Target, aminopyrimidine aminohydrolase from Lactobacillales: MLFTELAREKSAKYWEMSFEHPFIEGLVTGNLSSDVFRYYLLQDRYYLEHFSKLYLYIAEKTEDKMIREHLKLNAEELKEGEIFIREGFFRDLDITEQEISETAIAPTAYHYVSHMYRQLVDGTVNTAIAGMLPCAWLYHEIGLRLIDRGSSNALYQRWIETYASEEAAAQIEKECAIINQLYQESNESEREKMLEAFVISSKMEYEFWEMSMNLEKW

Starting nanobody: QVQLVESGGGLVQAGGSLRLSCAVSGRTPVVKAVGWFRQAPGKEREFVATIRLRDDKTLYADSVKGRFTISRDTAKNMVFLQMNSLKIEDTALYYCAVMFLFPGNSGTRPEWYAYWGQGTQVTVSS

Predicted structure:
């Protein structure tokens, strides 16, 4: 059984909880409050900044040149693509640099980033790659589920369009092929840790929606 | 950073043709599409055409469909806008722009484009 098949089976509960989350439904209906969406964007900026750094840190640790160049390209695409779109939201919402600098990072956002960094210290290149996969894959599947309905809120529609792209689909296919190969080449102990990292990240994705709806604080 | 340089603008009689060029340099591997926009004095910036670099998928504004063709030279990182059957209302400053994430049919909207050139003037006279 492929890693991607097994990992999705083991995390199916959390993926379904994300798909059905009030935050996600609120994007489509337009009922998601501006305060929740602003909070989400501020926390997600912190998350994506570290996500970008993690690609580069993993690239430094791998001995596989193909994987290294792939991860470097991913970091660049994240910075120039998704992060650029998120900065557009900040401009449209009048979120200032001062507001960004004054925002405390919530426990859930901090925990998710810490989980991913832990893979570089207490795990392997393969477990770190596995821990990063759910974010991009889940967001793309959310985009695909929502794009046909769309949203009357222009910002929420732009969010949906960001993740429903054909480029995202092609990227996920490539990521799945890479992780499936790495899993096949891994020993049993590493395979278990790869599955665990993916499942924890899938849970943290769900918790991120919960954090956002509740405007979580320390 | 990505840099964009437009060229090929000028004065042309109605019914004539021009070919605009956009040279794209810098972090080109992450560029997903290159588009053309135009802005006439006192008007809003208007979408003209875009080309997705992965597979040459194109989008055109209805006002230019059939008259303008967007194309590219992969080896030179060049994108071209061939403008035929030019009309007086095509007079504008023409900008090329790049996007790093292609949103499908919404790629006609300027908020998806990260970097913009300085523009090249096209003037169509009667």

The site is mostly helical and strongly acidic. One stretch of the target runs from L73 to I85, including E76, E77 and E80. Another region includes I147, D148, R158, E161, E166 and E167. Numbering is sequential along each chain, not an antibody scheme. Every structure and binding effect here is computed rather than measured.

## Round 1

Is binding impaired by F102N and A114S in CDR3? Yes, it is predicted to be severely impaired. Binder F102 grazes target S165 and E167, while A114 rests against target F84. The variant cannot be placed reliably, so its contacts are unknown. Both substitutions make nonpolar side chains polar, and either could be responsible. The starting design remains the current lead.

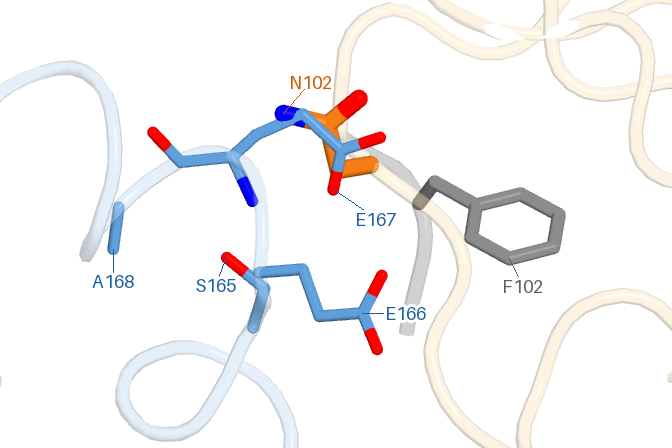
F102N overlaid on the earlier pose near target S165 to A168, with the old side chain gray, the new one orange and target residues blue. Here and below, any dashes link polar atoms that lie close in one sampled model; the text goes by what most predictions agree on, which may be fewer bonds.

## Round 2

After P103G and R109G in CDR3, how well does this binder bind? Probably about as well as the current lead, which stays. Binder position 103 brushes target E161 either way. G109 gives up the salt bridge to E161, while binder L101 gains contact with target G81. That bridge may be dispensable, or its loss offset.

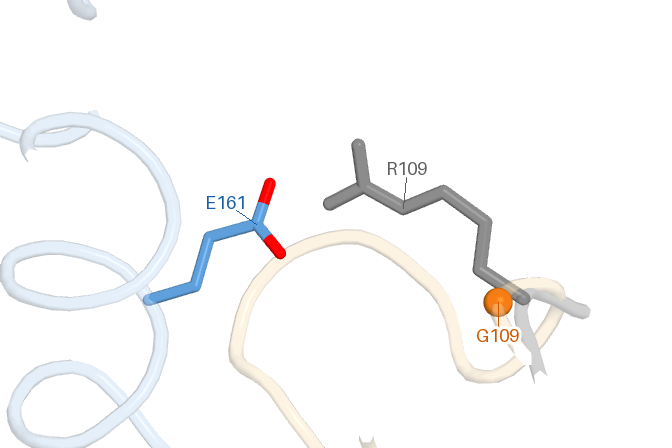
R109G beside target E161.

## Round 3

Does the variant with V30I in CDR1 and M99A in CDR3 at least match the current lead? Yes, it is predicted to surpass it, and both substitutions carry forward. Binder V30 only skims target L73, E76 and E77, whereas I30 packs against them and E80. Its extra carbon plausibly reaches the leucine and the glutamates' nonpolar stems.

Position 99 has no lasting target contact before or after. Still, binder L101 now meets target G81 and E82, and P103 settles against E161, so M99A may help by reshaping CDR3.

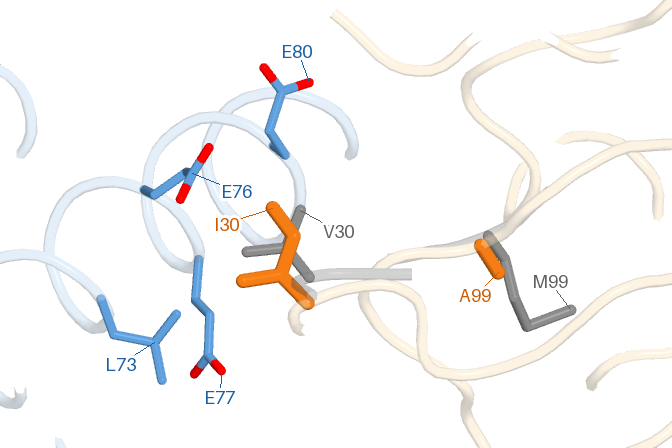
V30I and M99A, with target L73, E76, E77 and E80.

## Round 4

Are I30V and R109Y together a gain or a loss for binding? A predicted loss, so the current lead stands. Binder V30 keeps target E76 and E77 but lets go of L73 and E80. Y109 loses the bridge to E161, and CDR3 packing against E82 and E161 thins. Since losing that bridge was tolerated in round 2, the shorter valine or bulky tyrosine may matter more.

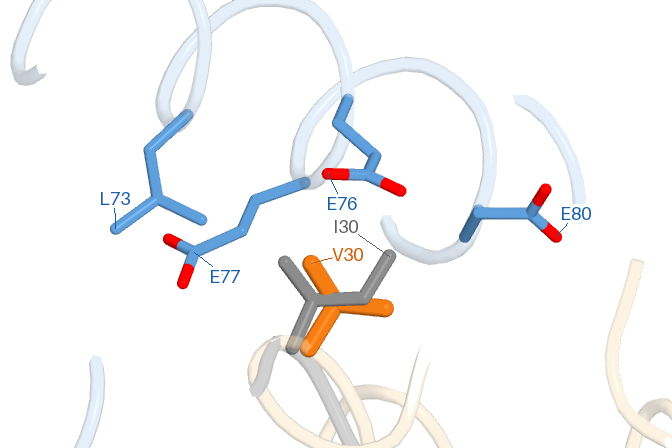
I30V beside target L73, E76, E77 and E80.

## Round 5

Would one expect R54Y in CDR2 with R109H to bind less well than the current lead? Yes, weaker binding is expected, and neither is kept. Binder R54 forms salt bridges with target E166 and E167, whereas Y54 merely grazes E167. H109 loses the bridge to E161, and binder R27 stops packing on E76. Removing positive charge facing an acidic surface is a plausible cause.

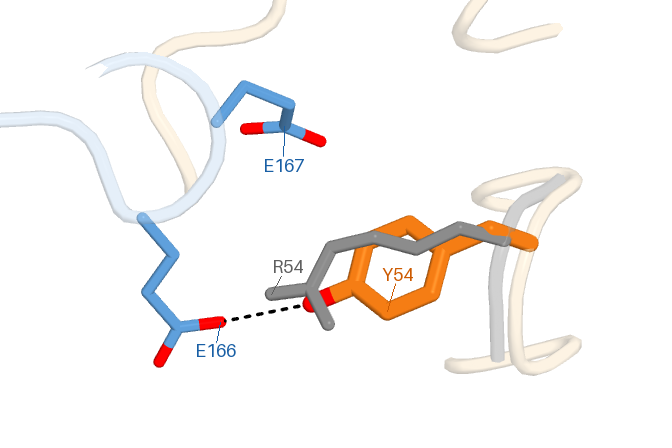
R54Y beside target E166 and E167.

## Round 6

Do P103H and S106K in CDR3 impair binding? Yes, heavily in the prediction, so both are dropped. Binder H103 extends from target E161 to I147, A164 and S165 and hydrogen-bonds to E161's backbone. K106 swaps serine's hydrogen bond to E161 for a salt bridge. However, binder L101 leaves G81 and E82, and R52 loses its bridge to E167. The larger side chains may shift the loop, costing more than they add.

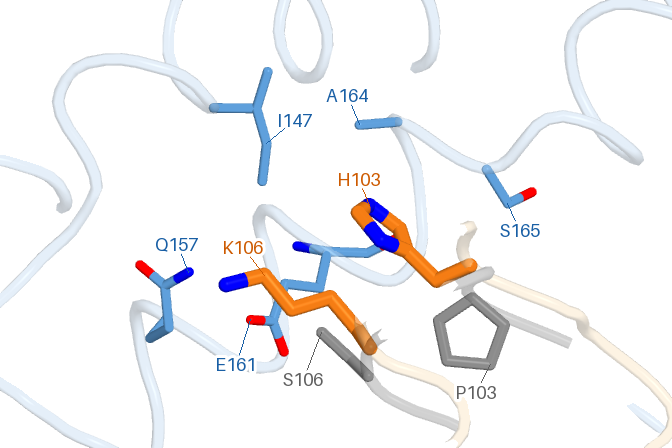
P103H and S106K among target I147, Q157, E161, A164 and S165.

## Round 7

How well does the binder do after S106N and Y113H in CDR3? Probably far less well than the current lead, which is retained. Binder N106 still packs on target E161, but its hydrogen bond goes to the backbone. Position 113 only brushes F84 either way.

Binder K57 gains a bridge to E166 as R54 loses one, F100 replaces L101 against G81, and I30 leaves L73. These shifts do not clearly explain so large a drop.

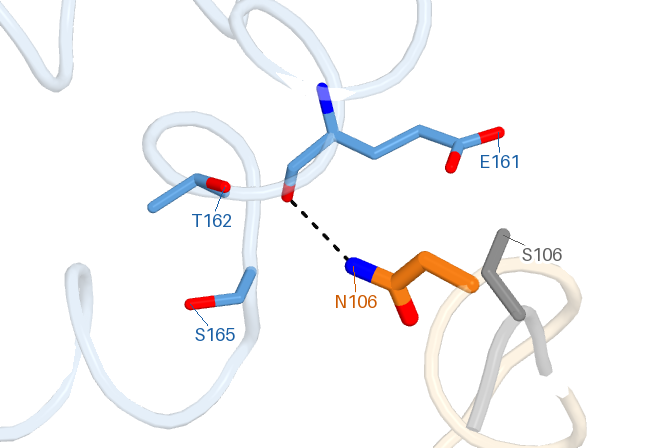
S106N beside target E161, T162 and S165.

## Round 8

Does I30R with S106T clear the bar set by the current lead? No, it is predicted to fall far short and is discarded. Binder R30 keeps isoleucine's packing partners and adds a salt bridge to target E80, while F102 gains a backbone hydrogen bond to E167. But T106 loses the hydrogen bond to E161, and binder R27, R52 and L101 shed contacts. Threonine's extra methyl may misalign its hydroxyl, though arginine could also be at fault.

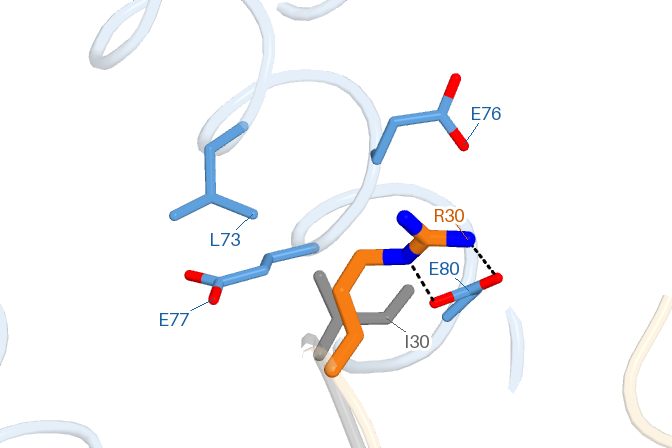
I30R beside target L73, E76, E77 and E80.

## Round 9

Do R54K in CDR2 and E111H in CDR3 amount to a gain or a loss? Seemingly a large loss in modelled binding, so the current lead holds. Binder R54 bridges to target E166 and E167, and E111 packs and pairs with target R158. No dependable pose emerges for the variant. Lysine keeps its position positive while histidine removes the charge facing R158, making E111H a suspect, though an unproven one.

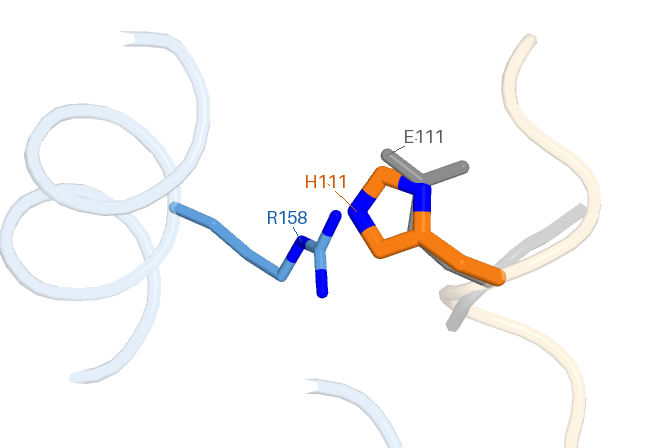
E111H overlaid on the earlier pose beside target R158.

## Round 10

Should I30L with W112N in CDR3 bind less well than the current lead? Yes, much weaker binding is anticipated, and neither carries forward. Binder I30 lies against target L73 and nearby glutamates, while W112 spans I85, R158, E161 and T162. The variant's placement is too uncertain to read contacts. Small, polar asparagine probably cannot replace tryptophan's broad ring, although leucine may contribute.

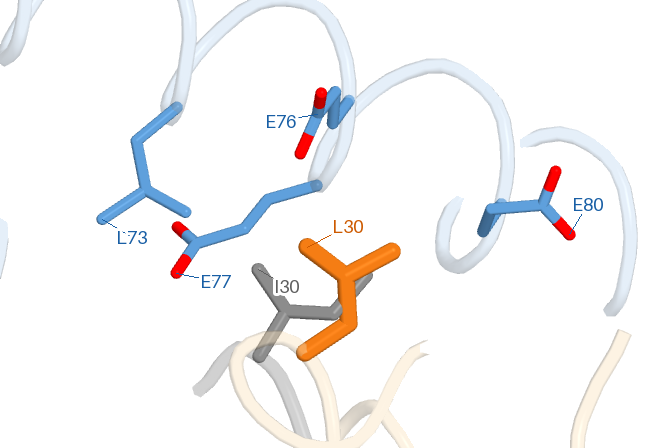
I30L with target L73, E76, E77 and E80.

## Round 11

Is binding impaired by R52K in CDR2 and G104A in CDR3? Not at all; it is predicted to improve, giving a new current lead. Binder K52 retains the bridges to target E166 and E167 and adds packing on E167. G104 has no stable contact, but A104 touches I147 and A164 and makes a backbone-to-backbone hydrogen bond with E161. Its methyl may suit this nonpolar spot and steady the loop.

Binder K57 also pairs with E166, and F102's backbone bonds to S165. The gain comes despite reduced packing by S106 and E111, and binder D55 approaching the like-charged E167.

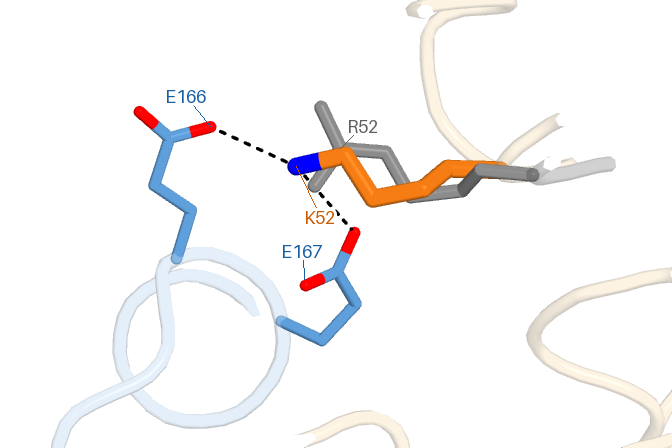
R52K beside target E166 and E167.

## Round 12

After N105R and T108E in CDR3, how well does this binder bind? Probably better, and it becomes the current lead. Binder N105 packs only on target I147. R105 keeps that contact, lies along E161, hydrogen-bonds to it through backbone and forms a salt bridge with D148. Binder S106 adds a backbone hydrogen bond to E161, though R27, K52 and F102 lose some packing.

Arginine's long stem and charged tip seem suited to an isoleucine beside an aspartate. Position 108 makes no consistent contact either way, but an indirect effect remains possible.

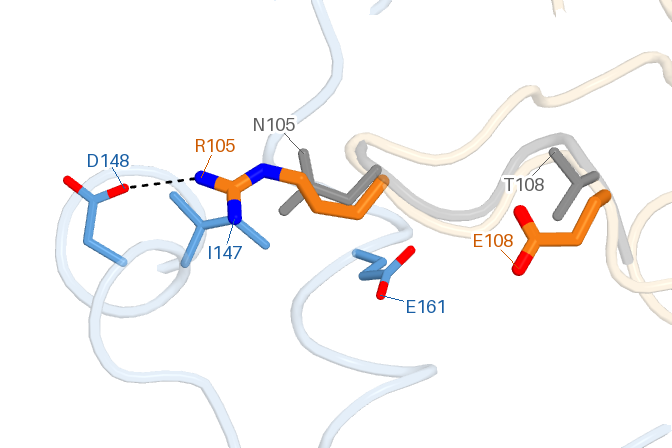
N105R and T108E, with target I147, D148 and E161.

## Round 13

Is the I30L and S106R variant at least as good as the current lead? No, it is predicted to fall short and is set aside. Binder L30 keeps target L73, E76 and E77 but misses E80. R106 exchanges serine's hydrogen bonds to E161 for packing and a salt bridge, and binder R105 loses its backbone bond there. As in round 6, a long, positive side chain may disturb the loop's fit.

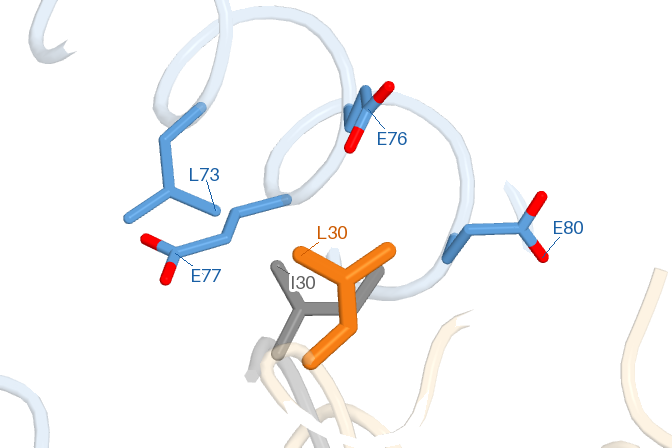
I30L next to target L73, E76, E77 and E80.

## Round 14

Is I30V with Y113I a gain or a loss? A large predicted loss, leaving the current lead unchanged. Binder V30 loses target L73, K52 loses its bridge to E167, and L101 leaves G81 and E82. Position 113 still only skims F84. Both variants replacing Y113 fare badly, so its ring may support CDR3's shape, though neither isolates it.

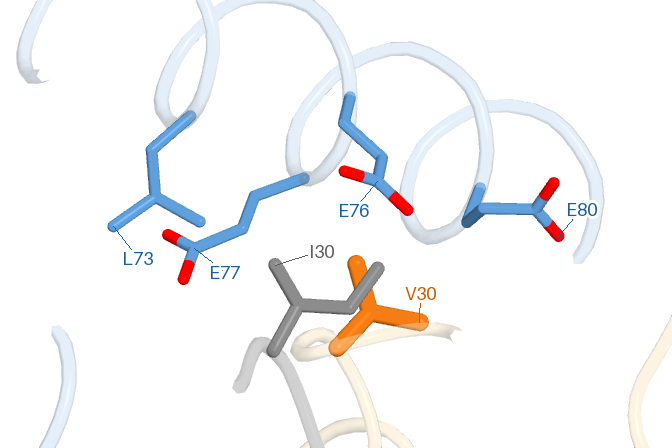
I30V next to target L73, E76, E77 and E80.

## The resulting design

The best design comes from round 12 and carries V30I, R52K, M99A, G104A, N105R and T108E. It is predicted to bind far better than the start, with a confidently modelled interface.

Final sequence: QVQLVESGGGLVQAGGSLRLSCAVSGRTPIVKAVGWFRQAPGKEREFVATIKLRDDKTLYADSVKGRFTISRDTAKNMVFLQMNSLKIEDTALYYCAVAFLFPARSGERPEWYAYWGQGTQVTVSS

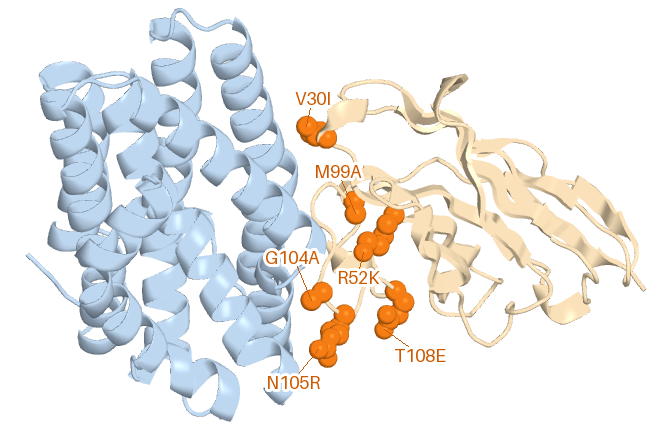
The final complex, with the target pale blue, the binder pale orange and substituted side chains as orange spheres.

## What this target wants

Substitutions came in pairs, so individual preferences are inferences. The predictions favor isoleucine at binder position 30, against target L73, E76, E77 and E80, and positive side chains at binder 52, 54 and 57, facing E166 and E167.

In CDR3 they favor nonpolar F100, L101 and A114 along target E80 to F84, and a broad aromatic W112 across I85, R158, E161 and T162. Around target E161, they favor compact P103 and A104, a long, positive R105 reaching D148, and a small, hydrogen-bonding S106. Acidic E111 complements target R158.

They argue against enlarging binder S106, replacing I30, W112 or Y113, making F102 and A114 polar together, and removing the charge at 54 or 111. Added salt bridges are not enough when the surrounding packing or hydrogen bonds are lost.